Substitutions in a minibinder against a Sulfurimonas DUF4398 protein

The target was a DUF4398 domain-containing protein from Sulfurimonas sp.

Target sequence: MKKNIINGAVIGLMLLGLTECAGSSADNKEQLAALEHGYRAIQMMKNPDKEVQLAAVNKSYYAIQYIKNPDKEVQLAAVEQSYHAIRYIKNPDKEAQLAAVKQSYQIIQDIKNPDKDVQMAAVKNSHYAIRYIENPDVEVVKLAQKIMLEGN

Starting binder sequence: QSSAEAAADDRAMRILKQILREFRGSLSVGVSRAILDLLIFFERRERRRRRLENGEEDDDDDDDDD

Predicted starting complex, target first:
């Protein structure tokens, strides 16, 4: 009797482990269902996993402001929906910065300390971007000059 | 009035572009940046004049294309 209970408990713990993984999937299912009522539902969620984060951002890029430390994939999902998303990302990944400035050069003014590659991407989009770069790299200034002289 | 402003702006832009062409390798980054800022200012003023001539409203603030 006790041996059978112990074996059942061990099997039960193993099944509970699998059920907890399935329960985590079931918890995501409830969270995903809540998002059907609006992306702001993520604000009330405790540590949503990446699947839920992506679902919320895909509903609205505004959801990213409620996500702690979003990884590159989540950042890109938001920025690809709208370059305005970069404003809500603390310390955005370089790839997200590049994606945003390629959509609109003006958004570089909302990027803190952009590196040379981000500056170059913005100026390639429009030489007007140079106005928003506080201490431009010399190569970036040269590109803006080239565009100014050749296009006009 | 507006025509005179446009002509003066065109002359200023030609002079600034000539400076960039002739002294490209000699200008500091700071001086080059200042010339670019002036050229962009004149380009935006010209764009604004063209929009107004085409009957568009003057509510587009080029300084902050938010």
């Amino acid at each position: 009797m006790k041996k059978n209970i112990i074996n059942g408990a061990v099997i039960g713990l193993m099944l509970l482990g699998l059920t907890e993984c399935a329960g985590s999937s079931a918890d995501n299912k409830e969270q995903l269902a809540a998002l059907e009522h609006g992306y702001r539902a993520i604000q009330m969620m405790k540590n949503p996993d990446k699947e839920v984060q992506l679902a919320a951002v895909n509903k609205s890029y505004y959801a990213i402001q409620y996500i702690k430390n979003p990884d590159k994939e989540v950042q890109l999902a938001a920025v690809e929906q709208s370059y305005h998303a970069i404003r809500y990302i603390k310390n955005p990944d370089k790839e997200a910065q590049l994606a945003a400035v390629k959509q609109s050069y003006q958004i570089i003014q909302d990027i803190k300390n952009p590196d040379k590659d981000v500056q170059m991407a913005a100026v390639k989009n429009s030489h007007y971007a140079i106005r928003y770069i506080e201490n431009p790299d010399v190569e970036v200034v040269k590109l803006a000059q080239k565009i100014m002289l050749e296009g006009n | 009035q507006s025509s005179a402003e446009a002509a003066a702006d065109d002359r200023a832009m030609r002079i600034l572009k000539q400076i960039l062409r002739e002294f490209r390798g000699s200008l500091s980054v700071g001086v080059s940046r200042a010339i670019l800022d002036l050229l962009i200012f004149f380009e935006r003023r010209e764009r604004r004049r063209r929009r107004l001539e085409n009957g568009e409203e003057d509510d587009d603030d080029d300084d902050d294309d938010d």

Every structure here, and every gain, loss or lack of change in binding, was computed rather than measured.

The starting binder served as the first reference. R33G removed an arginine in its second helix that lay against target I130 and hydrogen-bonded to the backbone of target I130, R131 and I133. The predicted outcome was a loss of binding. The variant could not be placed reliably on the target, probably because glycine offered no side chain for those bonds and may also have loosened the helix. R33 was kept.

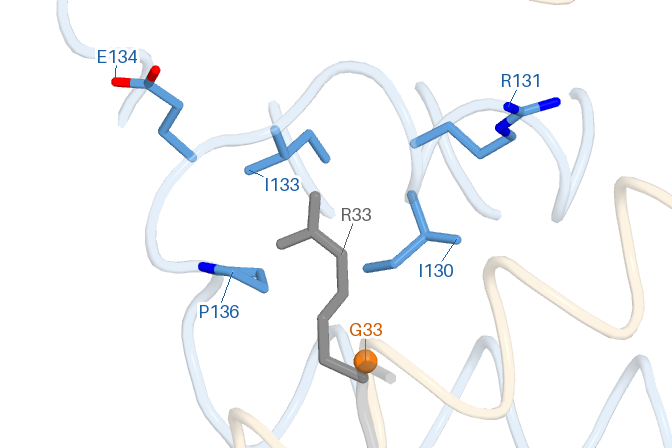
R33G near target I130, R131 and I133, with the old side chain in gray, the new one in orange and target residues in blue. Only one of the repeated predictions is pictured each time, with dashes for its possible hydrogen bonds; the text follows the consensus of the predictions, so the two can differ.

R47G shortened a residue farther along the same helix that only grazed target Y128. With this substitution, affinity was expected to hold steady. G47 made no lasting contact, so the arginine's light touch seemed to be worth little. The reference stood.

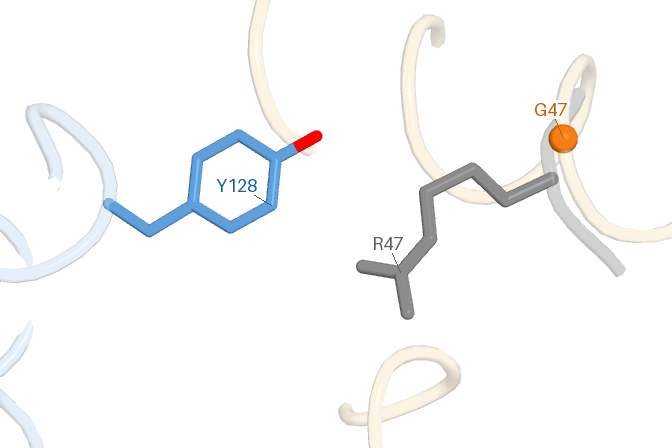
R47G beside target Y128.

D62G altered the binder's acidic tail, where the aspartate had no stable contact with the target. The variant kept its predicted affinity. G62 was also unengaged, and although binder R47 now rested on target Y128, that brought no evident benefit. The substitution was not retained.

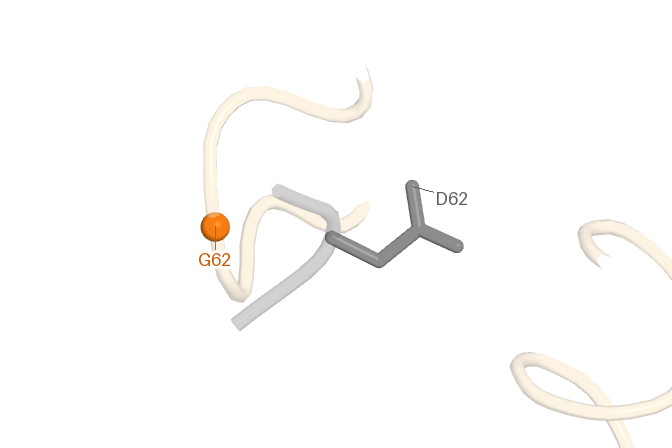
D62G, with the old binder superposed on the new pose and no target residue near enough to draw.

K17G removed a lysine in the first helix that lay against target L149. The computed outcome was a large loss of binding, with no dependable model of the complex. The hydrocarbon stem of lysine can cover a leucine, and glycine likely gave up both that cover and some helix stability. K17 stayed.

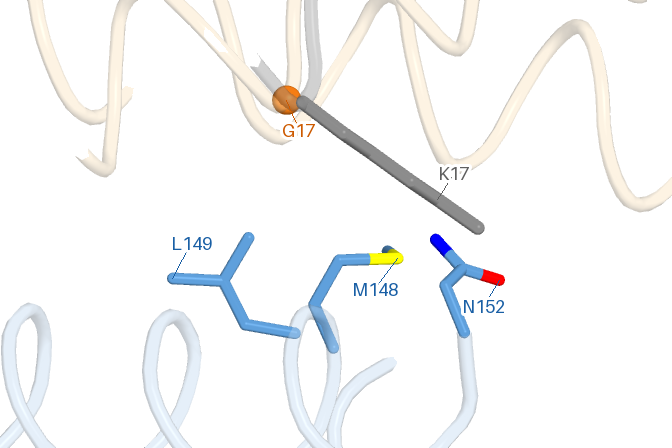
K17G near target M148, L149 and N152.

Q18R changed the neighbouring residue, which had no regular partner on the target. Affinity was predicted to stay level. R18 found no partner either, suggesting that the added charge fell outside the interface. The reference was unchanged.

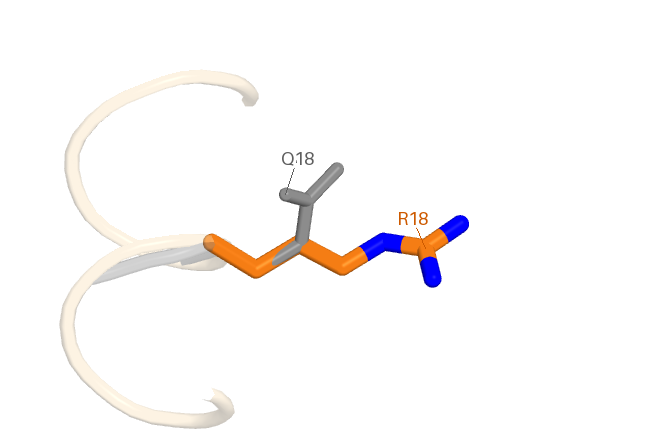
Q18R, with no target residue within drawing range.

L20R put a charge in place of a first-helix leucine that sat against target Q145 and L149. The variant lost a great deal of predicted affinity, and its position on the target became uncertain. A long, charged side chain probably could not be accommodated where leucine had made a close, nonpolar fit. L20 was kept.

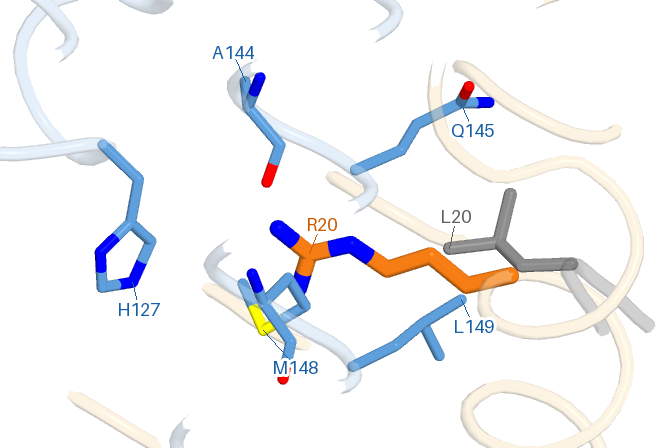
L20R laid onto the earlier design's pose, near target Q145, M148 and L149.

S32T added a methyl group to a second-helix serine that hydrogen-bonded to target Q145. The predicted outcome was a gain in binding. T32 gave up that bond and instead leaned on target V141, while binder L20 acquired a backbone hydrogen bond with target Q145. The extra methyl plausibly suited the nonpolar valine, though the shift around L20 may have contributed. This variant became the reference.

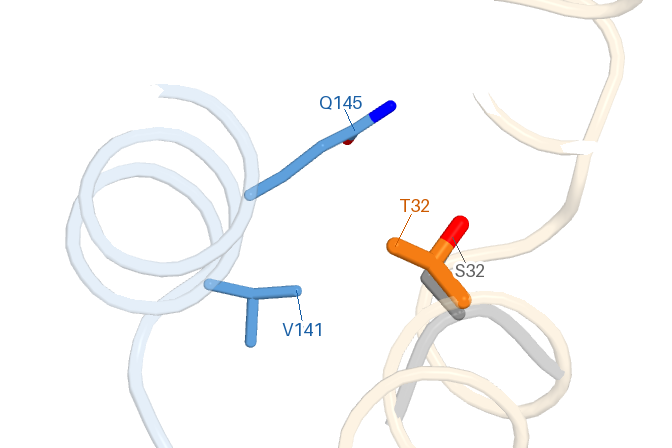
S32T beside target V141 and Q145.

R44I replaced a second-helix arginine that rested on target Y128 and lay close to the like charge of target R131. With isoleucine there, affinity was expected to rise. I44 still met the tyrosine, and binder T32 now also touched target Q145. The likely reason for the gain was that isoleucine preserved the contact with the ring while removing the repulsion between arginines. The reference now carried S32T+R44I.

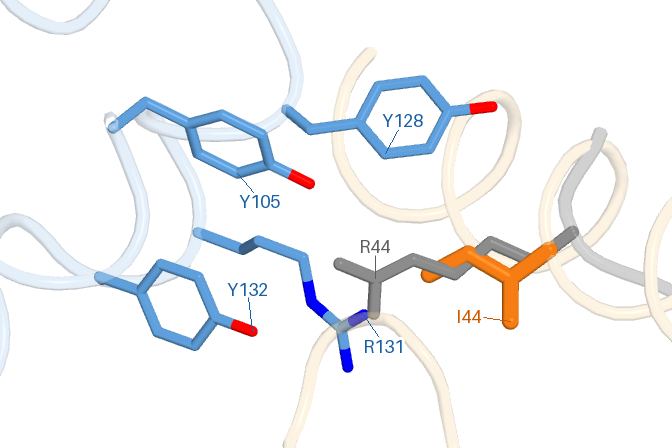
R44I near target Y128, R131 and Y132.

E53A trimmed a glutamate late in the second helix that made no steady contact. The variant kept its computed affinity. A53 remained clear of the target. Elsewhere, binder R33 picked up a hydrogen bond to the backbone of target R131 and binder T32 left target Q145, with no apparent net effect. E53A was set aside.

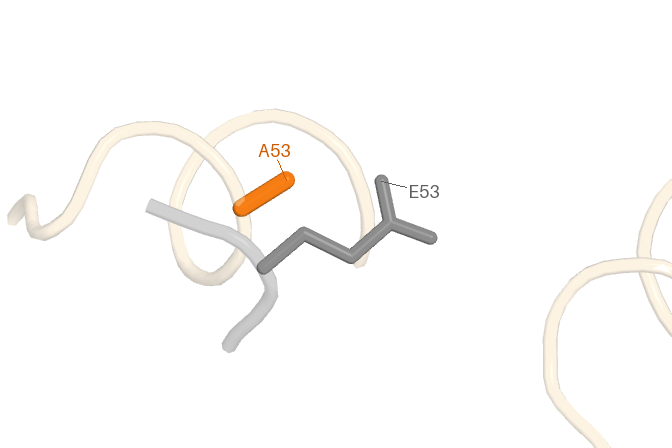
E53A, with no target residue close enough to show.

L36R replaced a second-helix leucine nestled among target A144, Q145 and M148. The modelled outcome was a large loss of binding, and no reliable bound arrangement emerged. This mostly nonpolar patch probably left an arginine with too little room and nothing to offset its charge. L36 stayed.

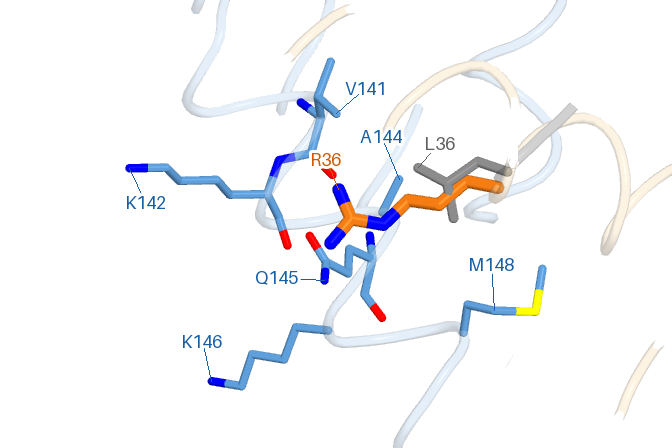
L36R laid onto the earlier design's pose, near target V141, A144, Q145 and M148.

F23L reduced an aromatic residue in the first helix that did not engage the target. Affinity was predicted to hold. L23 was likewise out of contact. Binder T32 again parted from target Q145 at no evident cost, which suggested that this contact was dispensable. The reference stood.

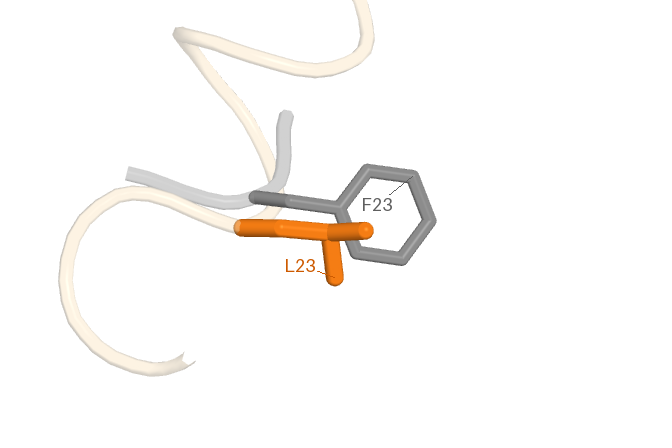
F23L, with no target residue near enough to draw.

D37A removed a second-helix carboxylate that only brushed target I130 and R131. The variant gained predicted affinity. A37 itself barely reached R131, but its neighbours settled differently. Binder V29 met target P136, binder L36 met target I130, and binder R33 hydrogen-bonded to the backbone of target R131. In exchange, binder T32, R33 and I40 lost side-chain packing with target Q145, I130 and H127, respectively.

The contacts did not single out a cause. Alanine favors a helix more than aspartate does, and it may also have spared a poorly paired charge at the edge of the interface. The reference became S32T+R44I+D37A.

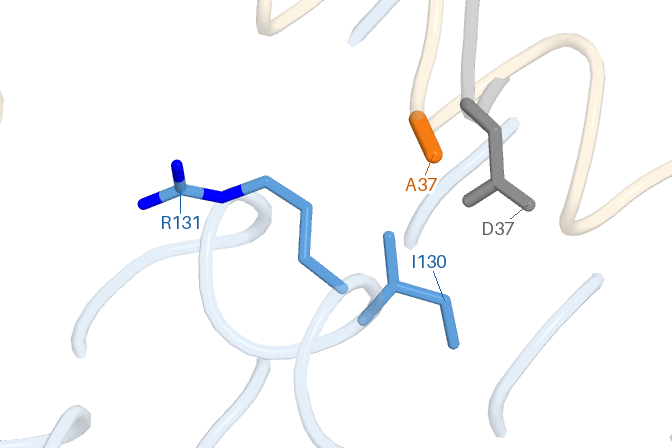
D37A beside target I130 and R131.

R47K exchanged one basic residue for another at a position that, in this reference, hydrogen-bonded to target Y128. The predicted outcome was no real change in binding. K47 made the equivalent bond. Together with the earlier glycine variant, this suggested a tolerant position. R47 was kept.

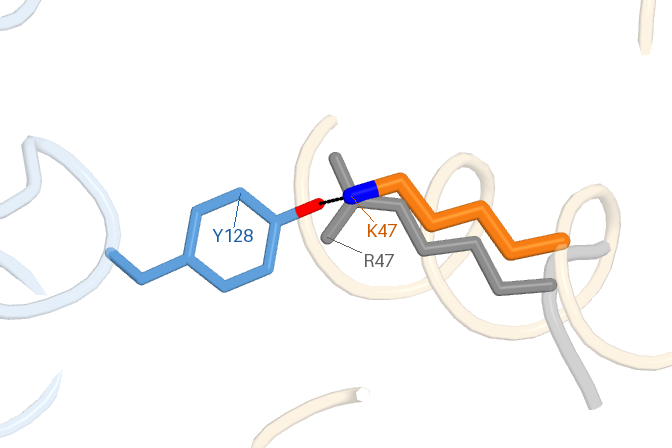
R47K beside target Y128.

F42L replaced a second-helix phenylalanine that had no lasting contact with the target. With leucine there, affinity was expected to remain about the same. L42 made no contact either, and binder E43 stopped packing against target Y128 without an apparent penalty. The aromatic ring at 42 seemed unnecessary for binding, and the reference did not change.

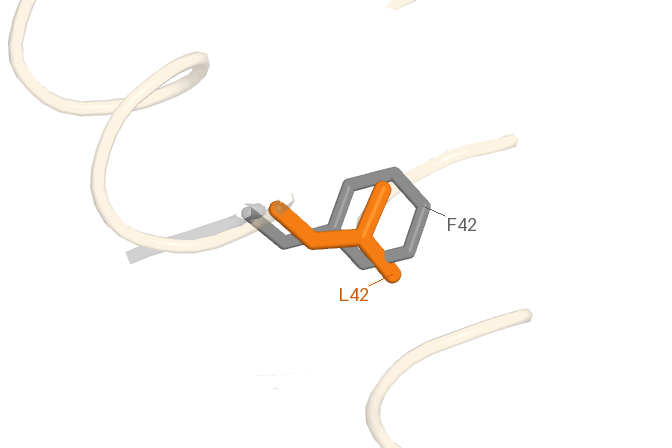
F42L, with no target residue within drawing range.

I40V took one carbon from a second-helix residue lying against target Y128 and R131. The variant kept its predicted affinity. V40 reached the same partners, so the smaller branched side chain appeared sufficient. Binder K17 also gained contact with target M148, and binder R33 touched target I130 and formed a salt bridge with target E134. These additions did not amount to an improvement, and I40 stayed.

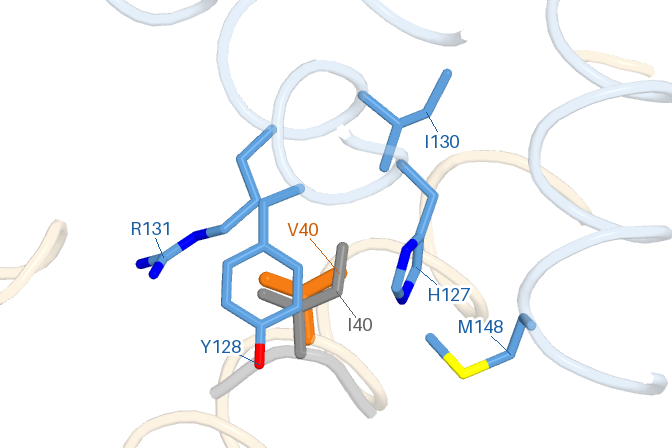
I40V near target H127, Y128 and R131.

E46R reversed the charge of a second-helix residue with no steady partner on the target. The computed outcome was essentially unchanged binding. R46 only skimmed target N152, while binder V29 lost touch with target V141 and binder R47 lost its hydrogen bond to target Y128. Position 46 was probably too peripheral for its charge to matter. The substitution was not carried forward.

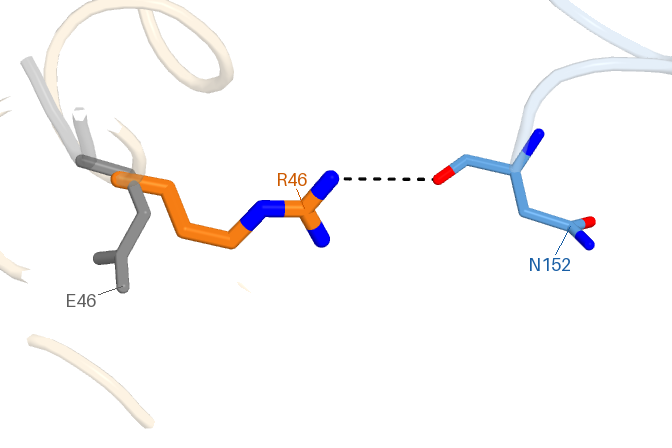
E46R near target N152.

D60P placed a proline in the acidic tail, at an aspartate that made no stable contact. Affinity was predicted to hold steady. P60 also stayed off the target, so restricting the backbone here seemed to have little bearing on the interface. The reference stood.

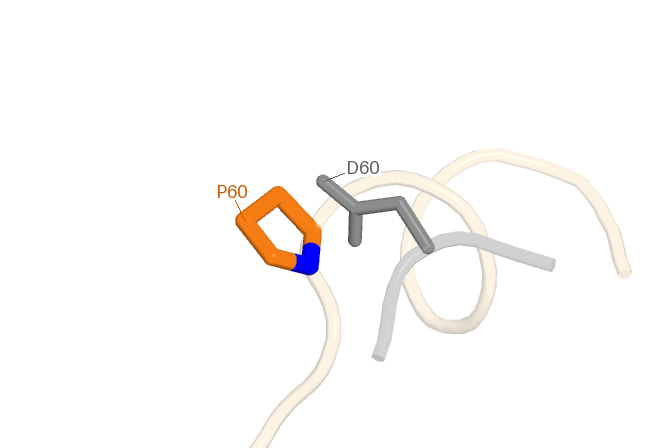
D60P, with no target residue close enough to show.

The best design overall was S32T+R44I+D37A. Its predicted binding was much better than that of the starting binder, and its interface was modelled with confidence.

Final binder sequence: QSSAEAAADDRAMRILKQILREFRGSLSVGVTRAILALLIFFEIRERRRRRLENGEEDDDDDDDDD

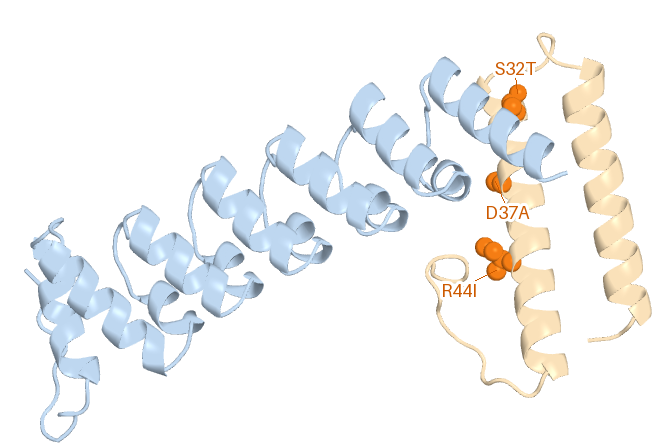
The whole final complex, with the target in pale blue, the binder in pale orange and the side chains that differ from the start as orange spheres.

The predictions favored a binder that covered the target's helical surface from V141 to L149 with largely nonpolar contacts. Binder L20 lay on target Q145 and L149, and binder L36 on target I130, A144, Q145 and M148. Arginine was very poorly tolerated at either position. Binder K17, which met target L149 and N152, and binder R33, which bonded to the target backbone at I130, R131 and I133, were also worth preserving, although only glycine was tried in their place. Binder R21, V29, L39 and E43 completed much of the interface, with E43 hydrogen-bonding to target Y128, but they were never substituted.

Around these anchors, the predictions favored threonine over serine at binder position 32, facing target V141, and alanine over aspartate at 37. Near target Y128 and R131, they favored isoleucine over arginine at 44 and accepted either isoleucine or valine at 40. The substitutions tried at binder positions 18, 23, 42, 46, 47, 53, 60 and 62 made little difference. The features to avoid, by these predictions, were glycine at the anchoring positions 17 and 33, a bulky charge in place of the interface leucines, and a positive charge at 44 beside target R131.